# Fitting a minibinder to a glyoxalase-family protein

A phenylalanine sits between two glycines on a loop at the edge of this binding site. Next to it, strands offer a mix of nonpolar and polar side chains, and another loop carries two aspartates. The target is a glyoxalase/bleomycin resistance protein/dioxygenase from the Terrabacteria group, possibly just one domain of it, and the binder is a helical, 78-residue miniprotein. Every structure and binding effect here is computed, and none is measured.

Target sequence: MTDSPAPGLHLQPMVHVQQMEPAVAFYEALGATVLHGSRDGDFVMLRIGDSQLGLLAHPPNPEQNEGTVELNFDTADDLAAVQTRLAAAGVTIVAPANDTGFGQQLQVATPDGLLVKINRLEPDRYR

Starting binder: DEEDEFDNEPLTPEELRNLGRIYRALLARGDRRALRRYVRRVRRQYRKLLEAIDGEPTEEQRRRLFTYIAFFFYLMPR

A model of the two together, with the target as the first chain:
């Protein structure tokens, strides 16, 4: 499910790393390729097979309840509609769909309490 | 006004590679005035880049666009 026009949620984990270049080299040894970003920058998006993996070269923020590995999903869907569907299915809503000023984010939790973030990028809003 | 002129100051290549790390360092220090100035400066530079694009962005413009988008959406909220 790497086709960007497809509807629905697309898995896009984010991993916090200490140094970008060694981390990129590690995932390239696993077969990943750099999709976006600079190898010496603080954000890189990788493609591994049909999946994407984001790397963040800064520590996780415990005040934001971030772990080293964060499950994220990317979507073009309307997040208010996604939230309604997930709530009807019994999913715990941690933070309702909200305009972040850079797009929208919905936060939910698994039954084990793991935070999951669902993102809709809207870069043109900043013009 | 003088704050608007400061906000127009270009970002260095080092700053562009470290947008998120600079943000989190300012956040960790608790220097909220410096943090607000920094975010406003970065946002203004992003808008200037968007305004400078005529038709299809060049490769350099694409790299800069991605850097800003990654900052605003993935790096800054974290």
């Amino acid at each position: 499910m790497t086709d960007s026009p497809a509807p629905g949620l697309h898995l896009q984990p984010m991993v916090h790393v200490q140094q970008m270049e060694p981390a990129v080299a590690f995932y390239e040894a696993l077969g990943a390729t750099v999709l976006h970003g600079s190898r010496d920058g603080d954000f890189v998006m990788l493609r591994i097979g049909d999946s994407q993996l984001g790397l963040l070269a800064h520590p996780p923020n415990p005040e934001q309840n971030e772990g080293t590995v964060e499950l994220n999903f990317d979507t073009a869907d309307d997040l208010a509609a996604v939230q309604t569907r997930l709530a009807a299915a019994g999913v715990t809503i941690v933070a309702p769909a909200n305009d972040t000023g850079f797009g929208q984010q919905l936060q939910v939790a698994t039954p084990d309490g793991l935070l999951v973030k669902i993102n809709r990028l809207e870069p043109d809003r900043y013009r | 006004d003088e704050e608007d002129e400061f906000d127009n100051e270009p970002l260095t290549p080092e700053e562009l590679r470290n947008l998120g790390r600079i943000y989190r360092a300012l956040l960790a220090r608790g220097d909220r005035r410096a943090l607000r100035r920094y975010v406003r400066r970065v946002r203004r530079q992003y808008r200037k880049l968007l305004e400078a694009i005529d038709g299809e962005p060049t490769e350099e413009q694409r790299r800069r666009l991605f850097t800003y988008i990654a900052f605003f959406f993935y790096l800054m909220p974290r």

At the start, the binder's helix 2 meets target Asp40, Asp42 and His58, while helix 4 lies across the strands and reaches target Phe102. Each variant is built on the running best, and its swaps are carried forward only if it outperforms that design.

## R17E and R47G

The R17E, R47G variant is expected to bind on par with the starting design. In helix 2, binder Arg17 makes a salt bridge with target Asp40 and a backbone hydrogen bond with Asp42; glutamate loses both. In helix 3, Gly47 gives up only a glancing contact with the target's tail. The contacts do not explain why losing the charge pair is tolerated.

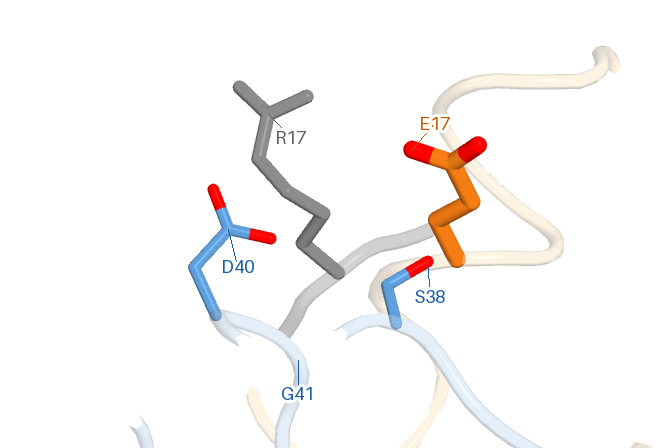
R17E near target Ser38, Asp40 and Gly41, with the old side chain gray, the new one orange and target residues blue. The close-ups each come from a single predicted structure, whose polar contacts are dashed; the text goes by what most predictions agree on, which may be fewer bonds.

## R24Y and Y74L

Set against the running best, R24Y with Y74L is a predicted match. Binder Tyr24 keeps arginine's contact with target His58 and adds Asn61. In helix 4, Leu74 still rests on target Met14 and Phe43 but has no hydroxyl to bond with Gln12, suggesting that this bond is dispensable.

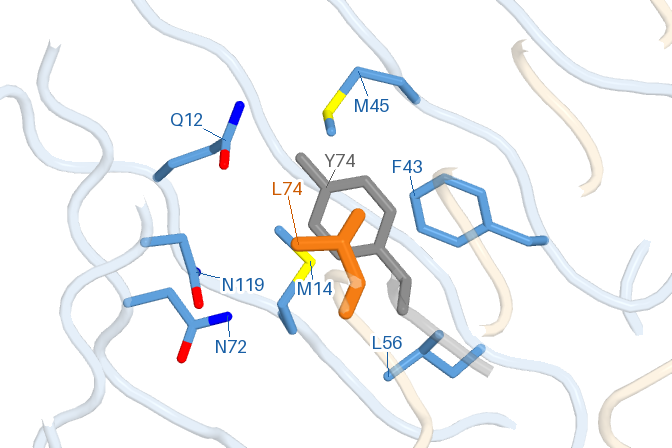
Y74L among target Gln12, Met14, Phe43 and Leu56.

## F72Y and Y74G

In silico, F72Y with Y74G should leave affinity about the same. Binder Phe72 touches only target Phe102, whereas in a shifted pose tyrosine also reaches Thr100, Gln105 and Leu121 and hydrogen-bonds to Asn119 and the Gln104 backbone. Gly74 abandons the packing on target Met14 and Phe43, so gain and loss may cancel.

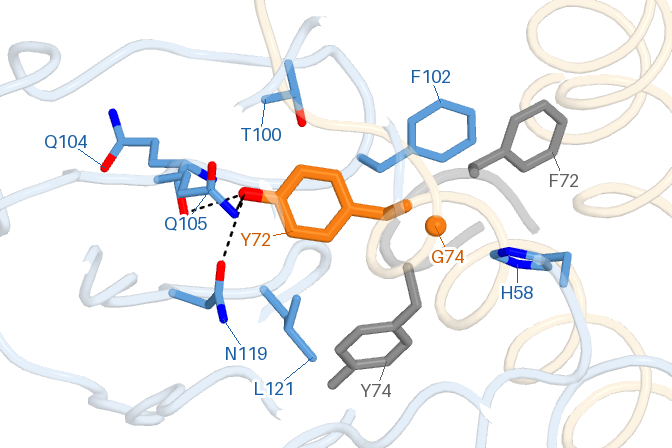
F72Y and Y74G with target Thr100, Phe102, Gln104 and Asn119.

## F66K and I69H

The F66K, I69H variant's predicted affinity increases, making it the running best. In helix 4, Lys66 keeps phenylalanine's contact with target His36 but loses Phe43, and His69 leaves target Pro123 to graze Glu122. The pose shifts, bringing binder Arg63 and Thr67 onto target His36 and binder Tyr74 onto target Leu56. Replacing two bulky hydrophobic residues may let the helix settle better, though neither swap can be credited alone.

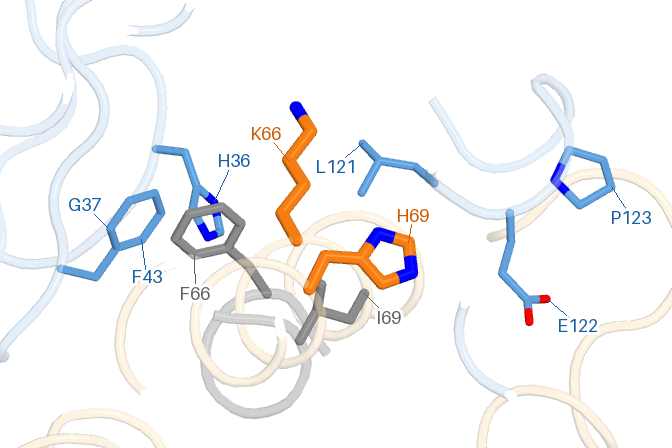
F66K and I69H near target His36, Phe43, Glu122 and Pro123.

## E51R and R63E

Following E51R and R63E, the binder is predicted to hold the target about as strongly as before. Binder position 51 makes no lasting target contact with either residue. At position 63 in helix 4, glutamate keeps arginine's packing on target His36 and adds a hydrogen bond, with no net benefit here.

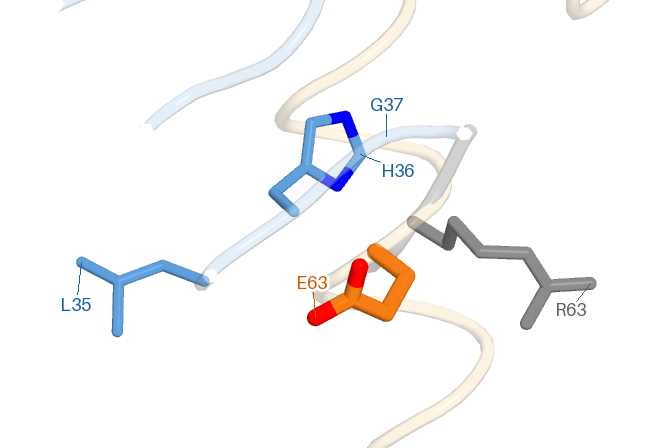
R63E beside target Leu35, His36 and Gly37.

## R43A and P57L

The R43A, P57L variant is expected to bind more weakly than the running best. Binder position 43 in helix 3 touches target Phe102 before and after, and loop position 57 stays off the target. Binder Leu75 trades target His58 for Phe43, but the contacts offer no clear cause.

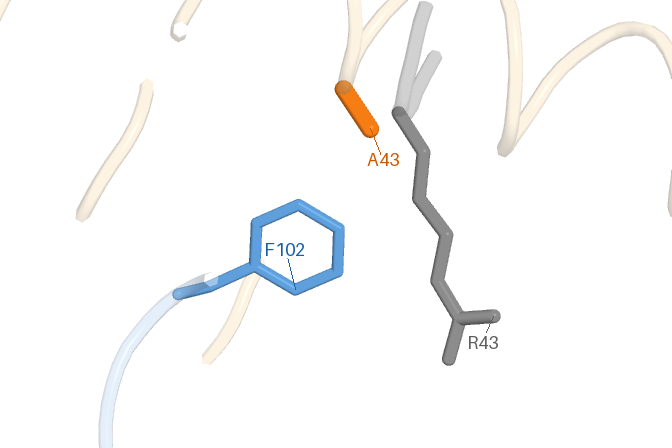
R43A beside target Phe102.

## R17E, G20R, I53E and F73Y

Against the running best, this set of swaps is predicted to fall far short, and it cannot be placed reliably on the target. Beforehand, binder Arg17 and Gly20 hold the target's Asp40–Asp42 loop, Ile53 is off the interface, and Phe73 in helix 4 nestles against target Gly103, Asn119 and Leu121. R17E was tolerated earlier, so added bulk at 20 or a hydroxyl at 73 seems a likelier cause.

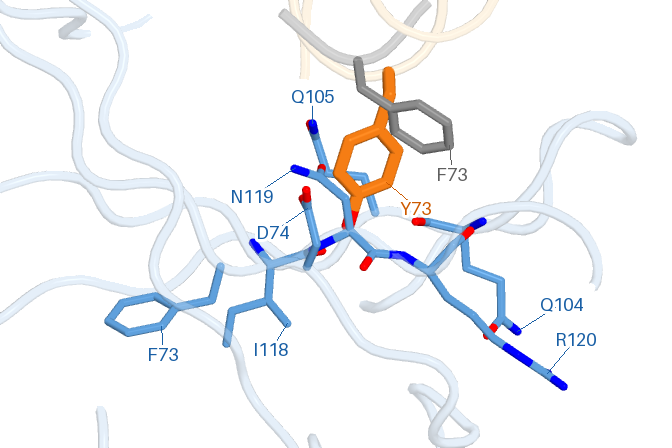
F73Y laid onto the earlier pose, near target Gln105, Asn119 and Arg120.

## R24K and F73E

In silico, R24K with F73E should lower affinity sharply, and no dependable pose emerges. Binder Arg24 by now bonds to target His58, the Pro59 backbone and Glu66, a network that lysine may struggle to span. Glutamate at 73 would put a charge where a nonpolar ring meets target Leu121. Either swap could be responsible.

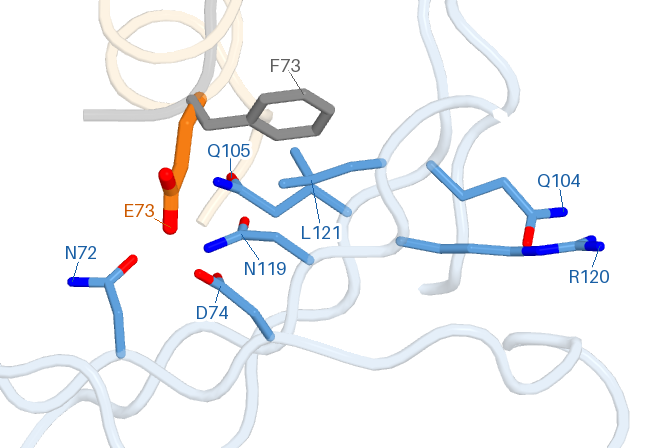
F73E laid onto the earlier pose, near target Gln105, Asn119 and Leu121.

## I22T and R63E

The I22T, R63E variant's predicted affinity decreases. Binder Glu63 again bonds to target His36, while position 22 in helix 2 has no lasting target contact. Since R63E appeared in an earlier tie, suspicion falls on threonine, which may weaken the binder's own packing.

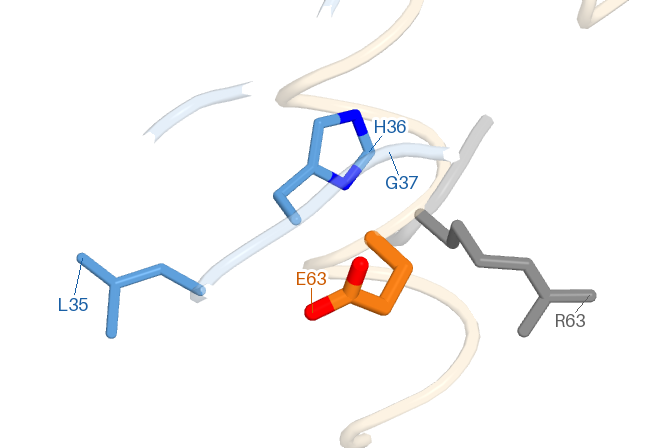
R63E next to target Leu35, His36 and Gly37.

## F72M and L75Y

Following F72M and L75Y, the binder is predicted to bind more weakly. Binder Met72 still meets target Phe102. At the end of helix 4, Tyr75 keeps leucine's contacts with target Asp42, Leu56 and His58 and adds hydrogen bonds to the Asp42 and Ala57 backbones. Those gains leave the decline unexplained, though methionine may partner Phe102 less well than a ring does.

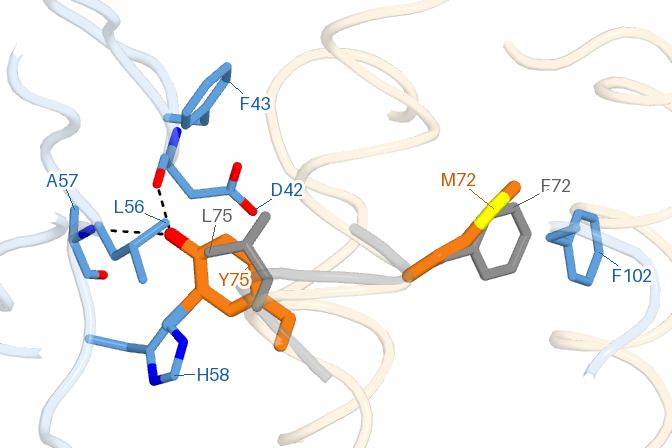
L75Y and F72M with target Asp42, Ala57, His58 and Phe102.

## R63E and L75H

The R63E, L75H variant is expected to bind more strongly and becomes the running best. Binder Glu63 makes its usual bond to target His36. Where Leu75 only packs, His75 hydrogen-bonds to target Asp42 and His58, although it leaves Leu56. A compact polar ring plausibly suits those neighbors. R63E brought no gain in its other pairings, so His75 is the likelier contributor, though it is not tested alone.

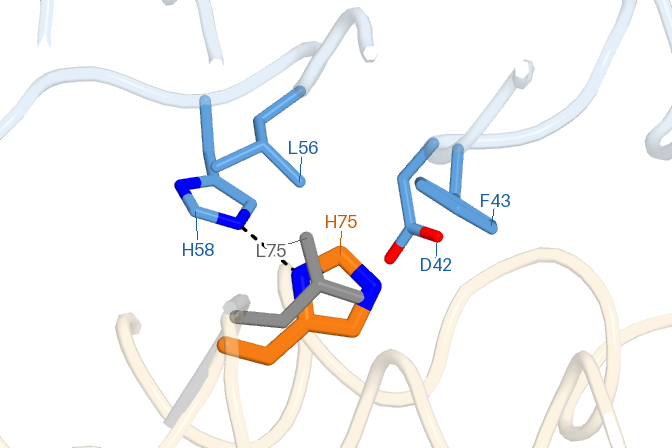
L75H among target Asp42, Phe43, Leu56 and His58.

## R47Y and Q61E

Compared with the running best, R47Y with Q61E is a predicted tie. Binder Arg47 has no lasting target contact here, whereas tyrosine hydrogen-bonds to the backbone of target Gly101. Binder position 61 stays off the target. The added bond brings no evident advantage.

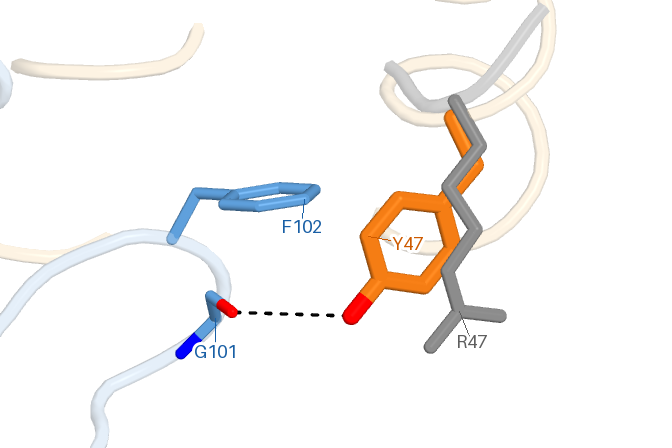
R47Y beside target Gly101 and Phe102.

## E63L and F73P

In silico, E63L with F73P should lower affinity. Binder Leu63 exchanges the hydrogen bond to target His36 for added packing on Leu35 and Met45. Pro73 loses the ring's contacts with target Phe102, Gly103, Gln105, Asn119 and Leu121, meeting Thr100 and Gln64 instead as the pose shifts. Proline probably leaves the hollow underfilled and may distort helix 4.

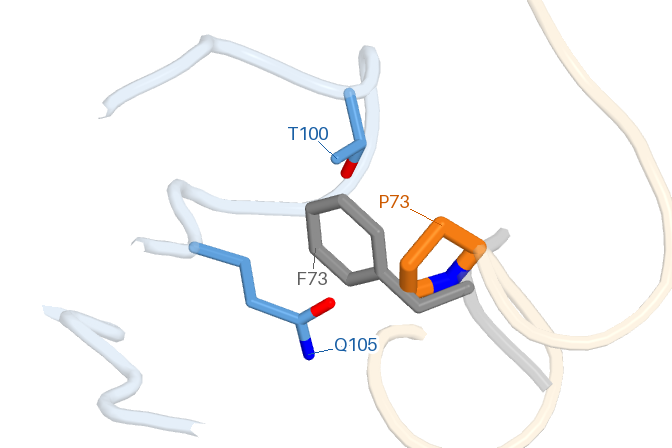
F73P near target Thr100 and Gln105, with the old binder laid onto the new pose.

## G20K, K66T, F73Y and Y74H

This variant's predicted affinity drops steeply, and its placement is uncertain. All four original residues touch the target: Gly20 at target Asp42, Lys66 at His36, Phe73 in its hollow and Tyr74 at Met14, Phe43, Leu56 and Asn72. A long side chain at 20 again accompanies tyrosine at 73, so their effects cannot be separated.

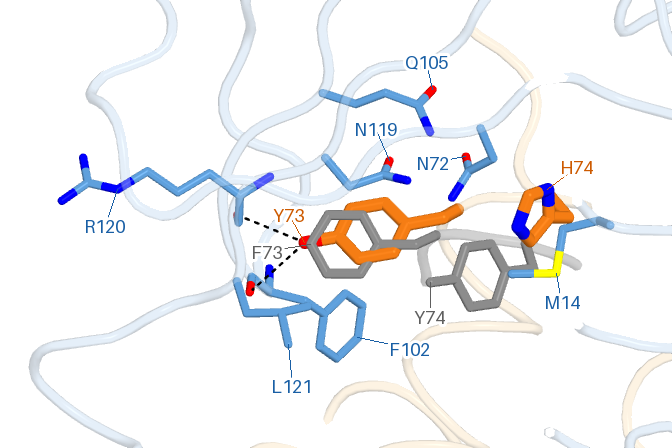
F73Y and Y74H with target Met14, Asn72, Asn119 and Leu121.

## Y46A, R47Y, L65I and K66A

Following these swaps, the binder is predicted to bind more strongly, and it becomes the running best. Binder Ala46 keeps tyrosine's contact with target Phe102, Tyr47 now packs there too, and position 65 goes from grazing target Arg125 to grazing Phe102. Binder Ala66 retains target His36, and binder Arg43 gains a bond to the target's Gly101 backbone. Since R47Y appeared in a tie, shrinking its neighbor may be what lets helix 3 fit around this loop.

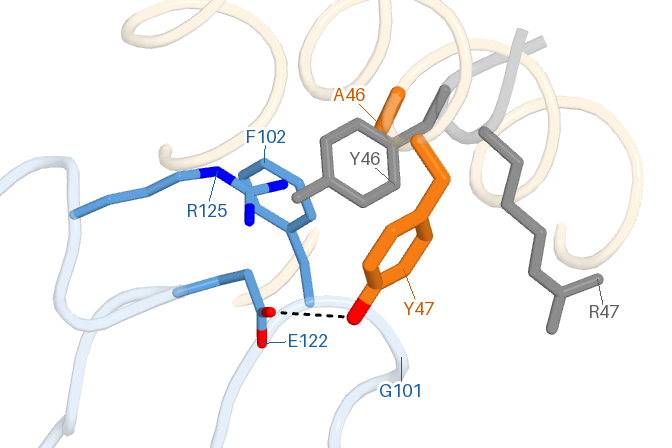
Y46A and R47Y near target Gly101 and Phe102.

## N18K, I53M, F73L and Y74M

This variant is expected to bind far more weakly than the running best. Binder positions 18 and 53 only brush the target before and after. Leu73 loses phenylalanine's packing on target Phe102, Gly103, Arg120 and Leu121. Met74 keeps target Met14 and gains Phe43, but loses Gln12, Leu56, Asn72 and a hydrogen bond to Asp74. Removing both rings probably hollows out the interface's center.

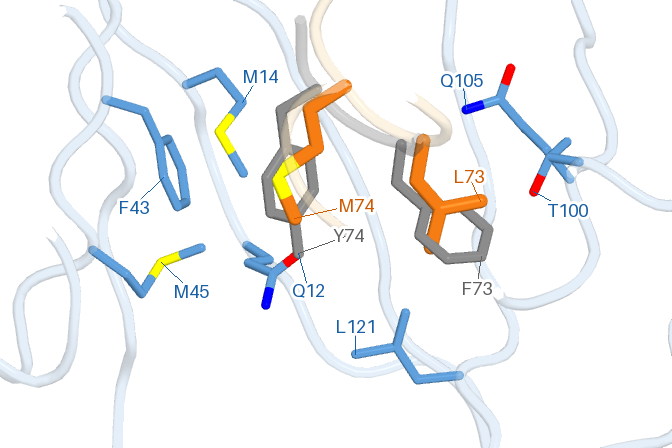
F73L and Y74M among target Met14, Phe43, Thr100 and Leu121.

## Y68L and A70F

Against the running best, Y68L with A70F is predicted to do much worse. In helix 4, Leu68 keeps tyrosine's contact with target Phe102, and Phe70 extends alanine's contact with target Phe43 to Met45. However, binder Arg21 loses target His58 and binder Arg43 loses target Gly101. The bulk at 70 may wedge the binder away, though the lost ring at 68 could also matter.

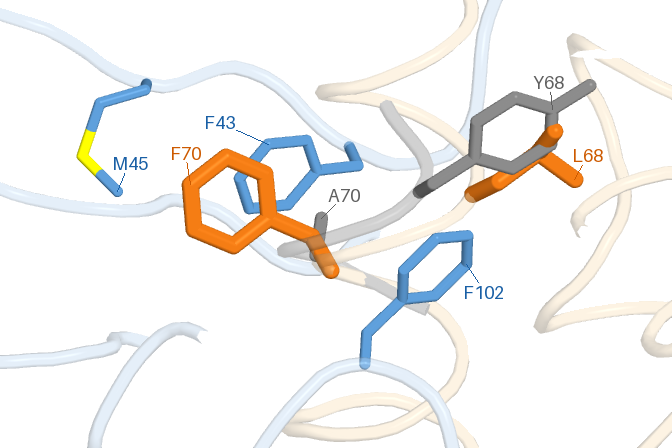
A70F and Y68L with target Phe43, Met45 and Phe102.

## The resulting design

The overall best carries Y46A, R47Y, R63E, L65I, F66A (by way of lysine), I69H and L75H. Its modelled interface is confident, and it is predicted to bind far better than the starting design.

Final binder: DEEDEFDNEPLTPEELRNLGRIYRALLARGDRRALRRYVRRVRRQAYKLLEAIDGEPTEEQRERIATYHAFFFYHMPR

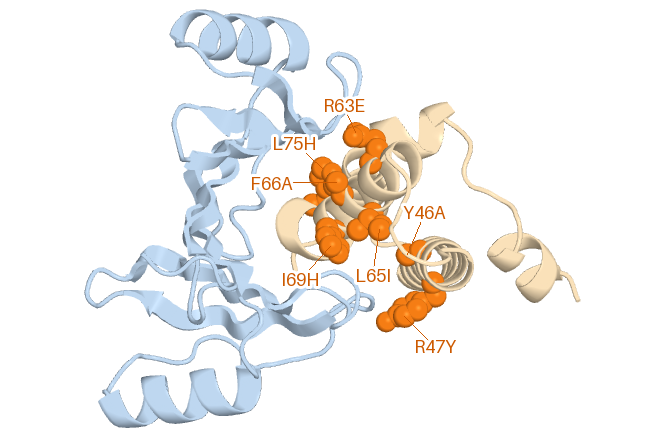
The final complex, with the target pale blue, the binder pale orange and side chains that differ from the start as orange spheres.

## What this target wants

The predictions favor phenylalanine at binder position 73, against target Gly103, Asn119 and Leu121. Every variant replacing it fares worse, though always alongside other swaps. Tyr74 covers target Met14 and Leu56 in the final design, but is replaceable in the starting pose. Around target Phe102, the favored arrangement is aromatic rings at binder positions 47, 68 and 72, with a small residue at 46.

The polar edges appear to prefer hydrogen-bonding partners: binder His75 for target Asp42 and His58, Arg24 for target Glu66 and the Pro59 backbone, and Glu63 for target His36. Binder residues 17 and 19 to 21 hold target Asp42 through backbone bonds.

The predictions lean toward small residues at binder positions 66 and 70, and away from long side chains at 20, any replacement of Phe73, and casual changes to noncontact residues such as Ile22 and Pro57. An extra contact alone is no assurance of better predicted binding.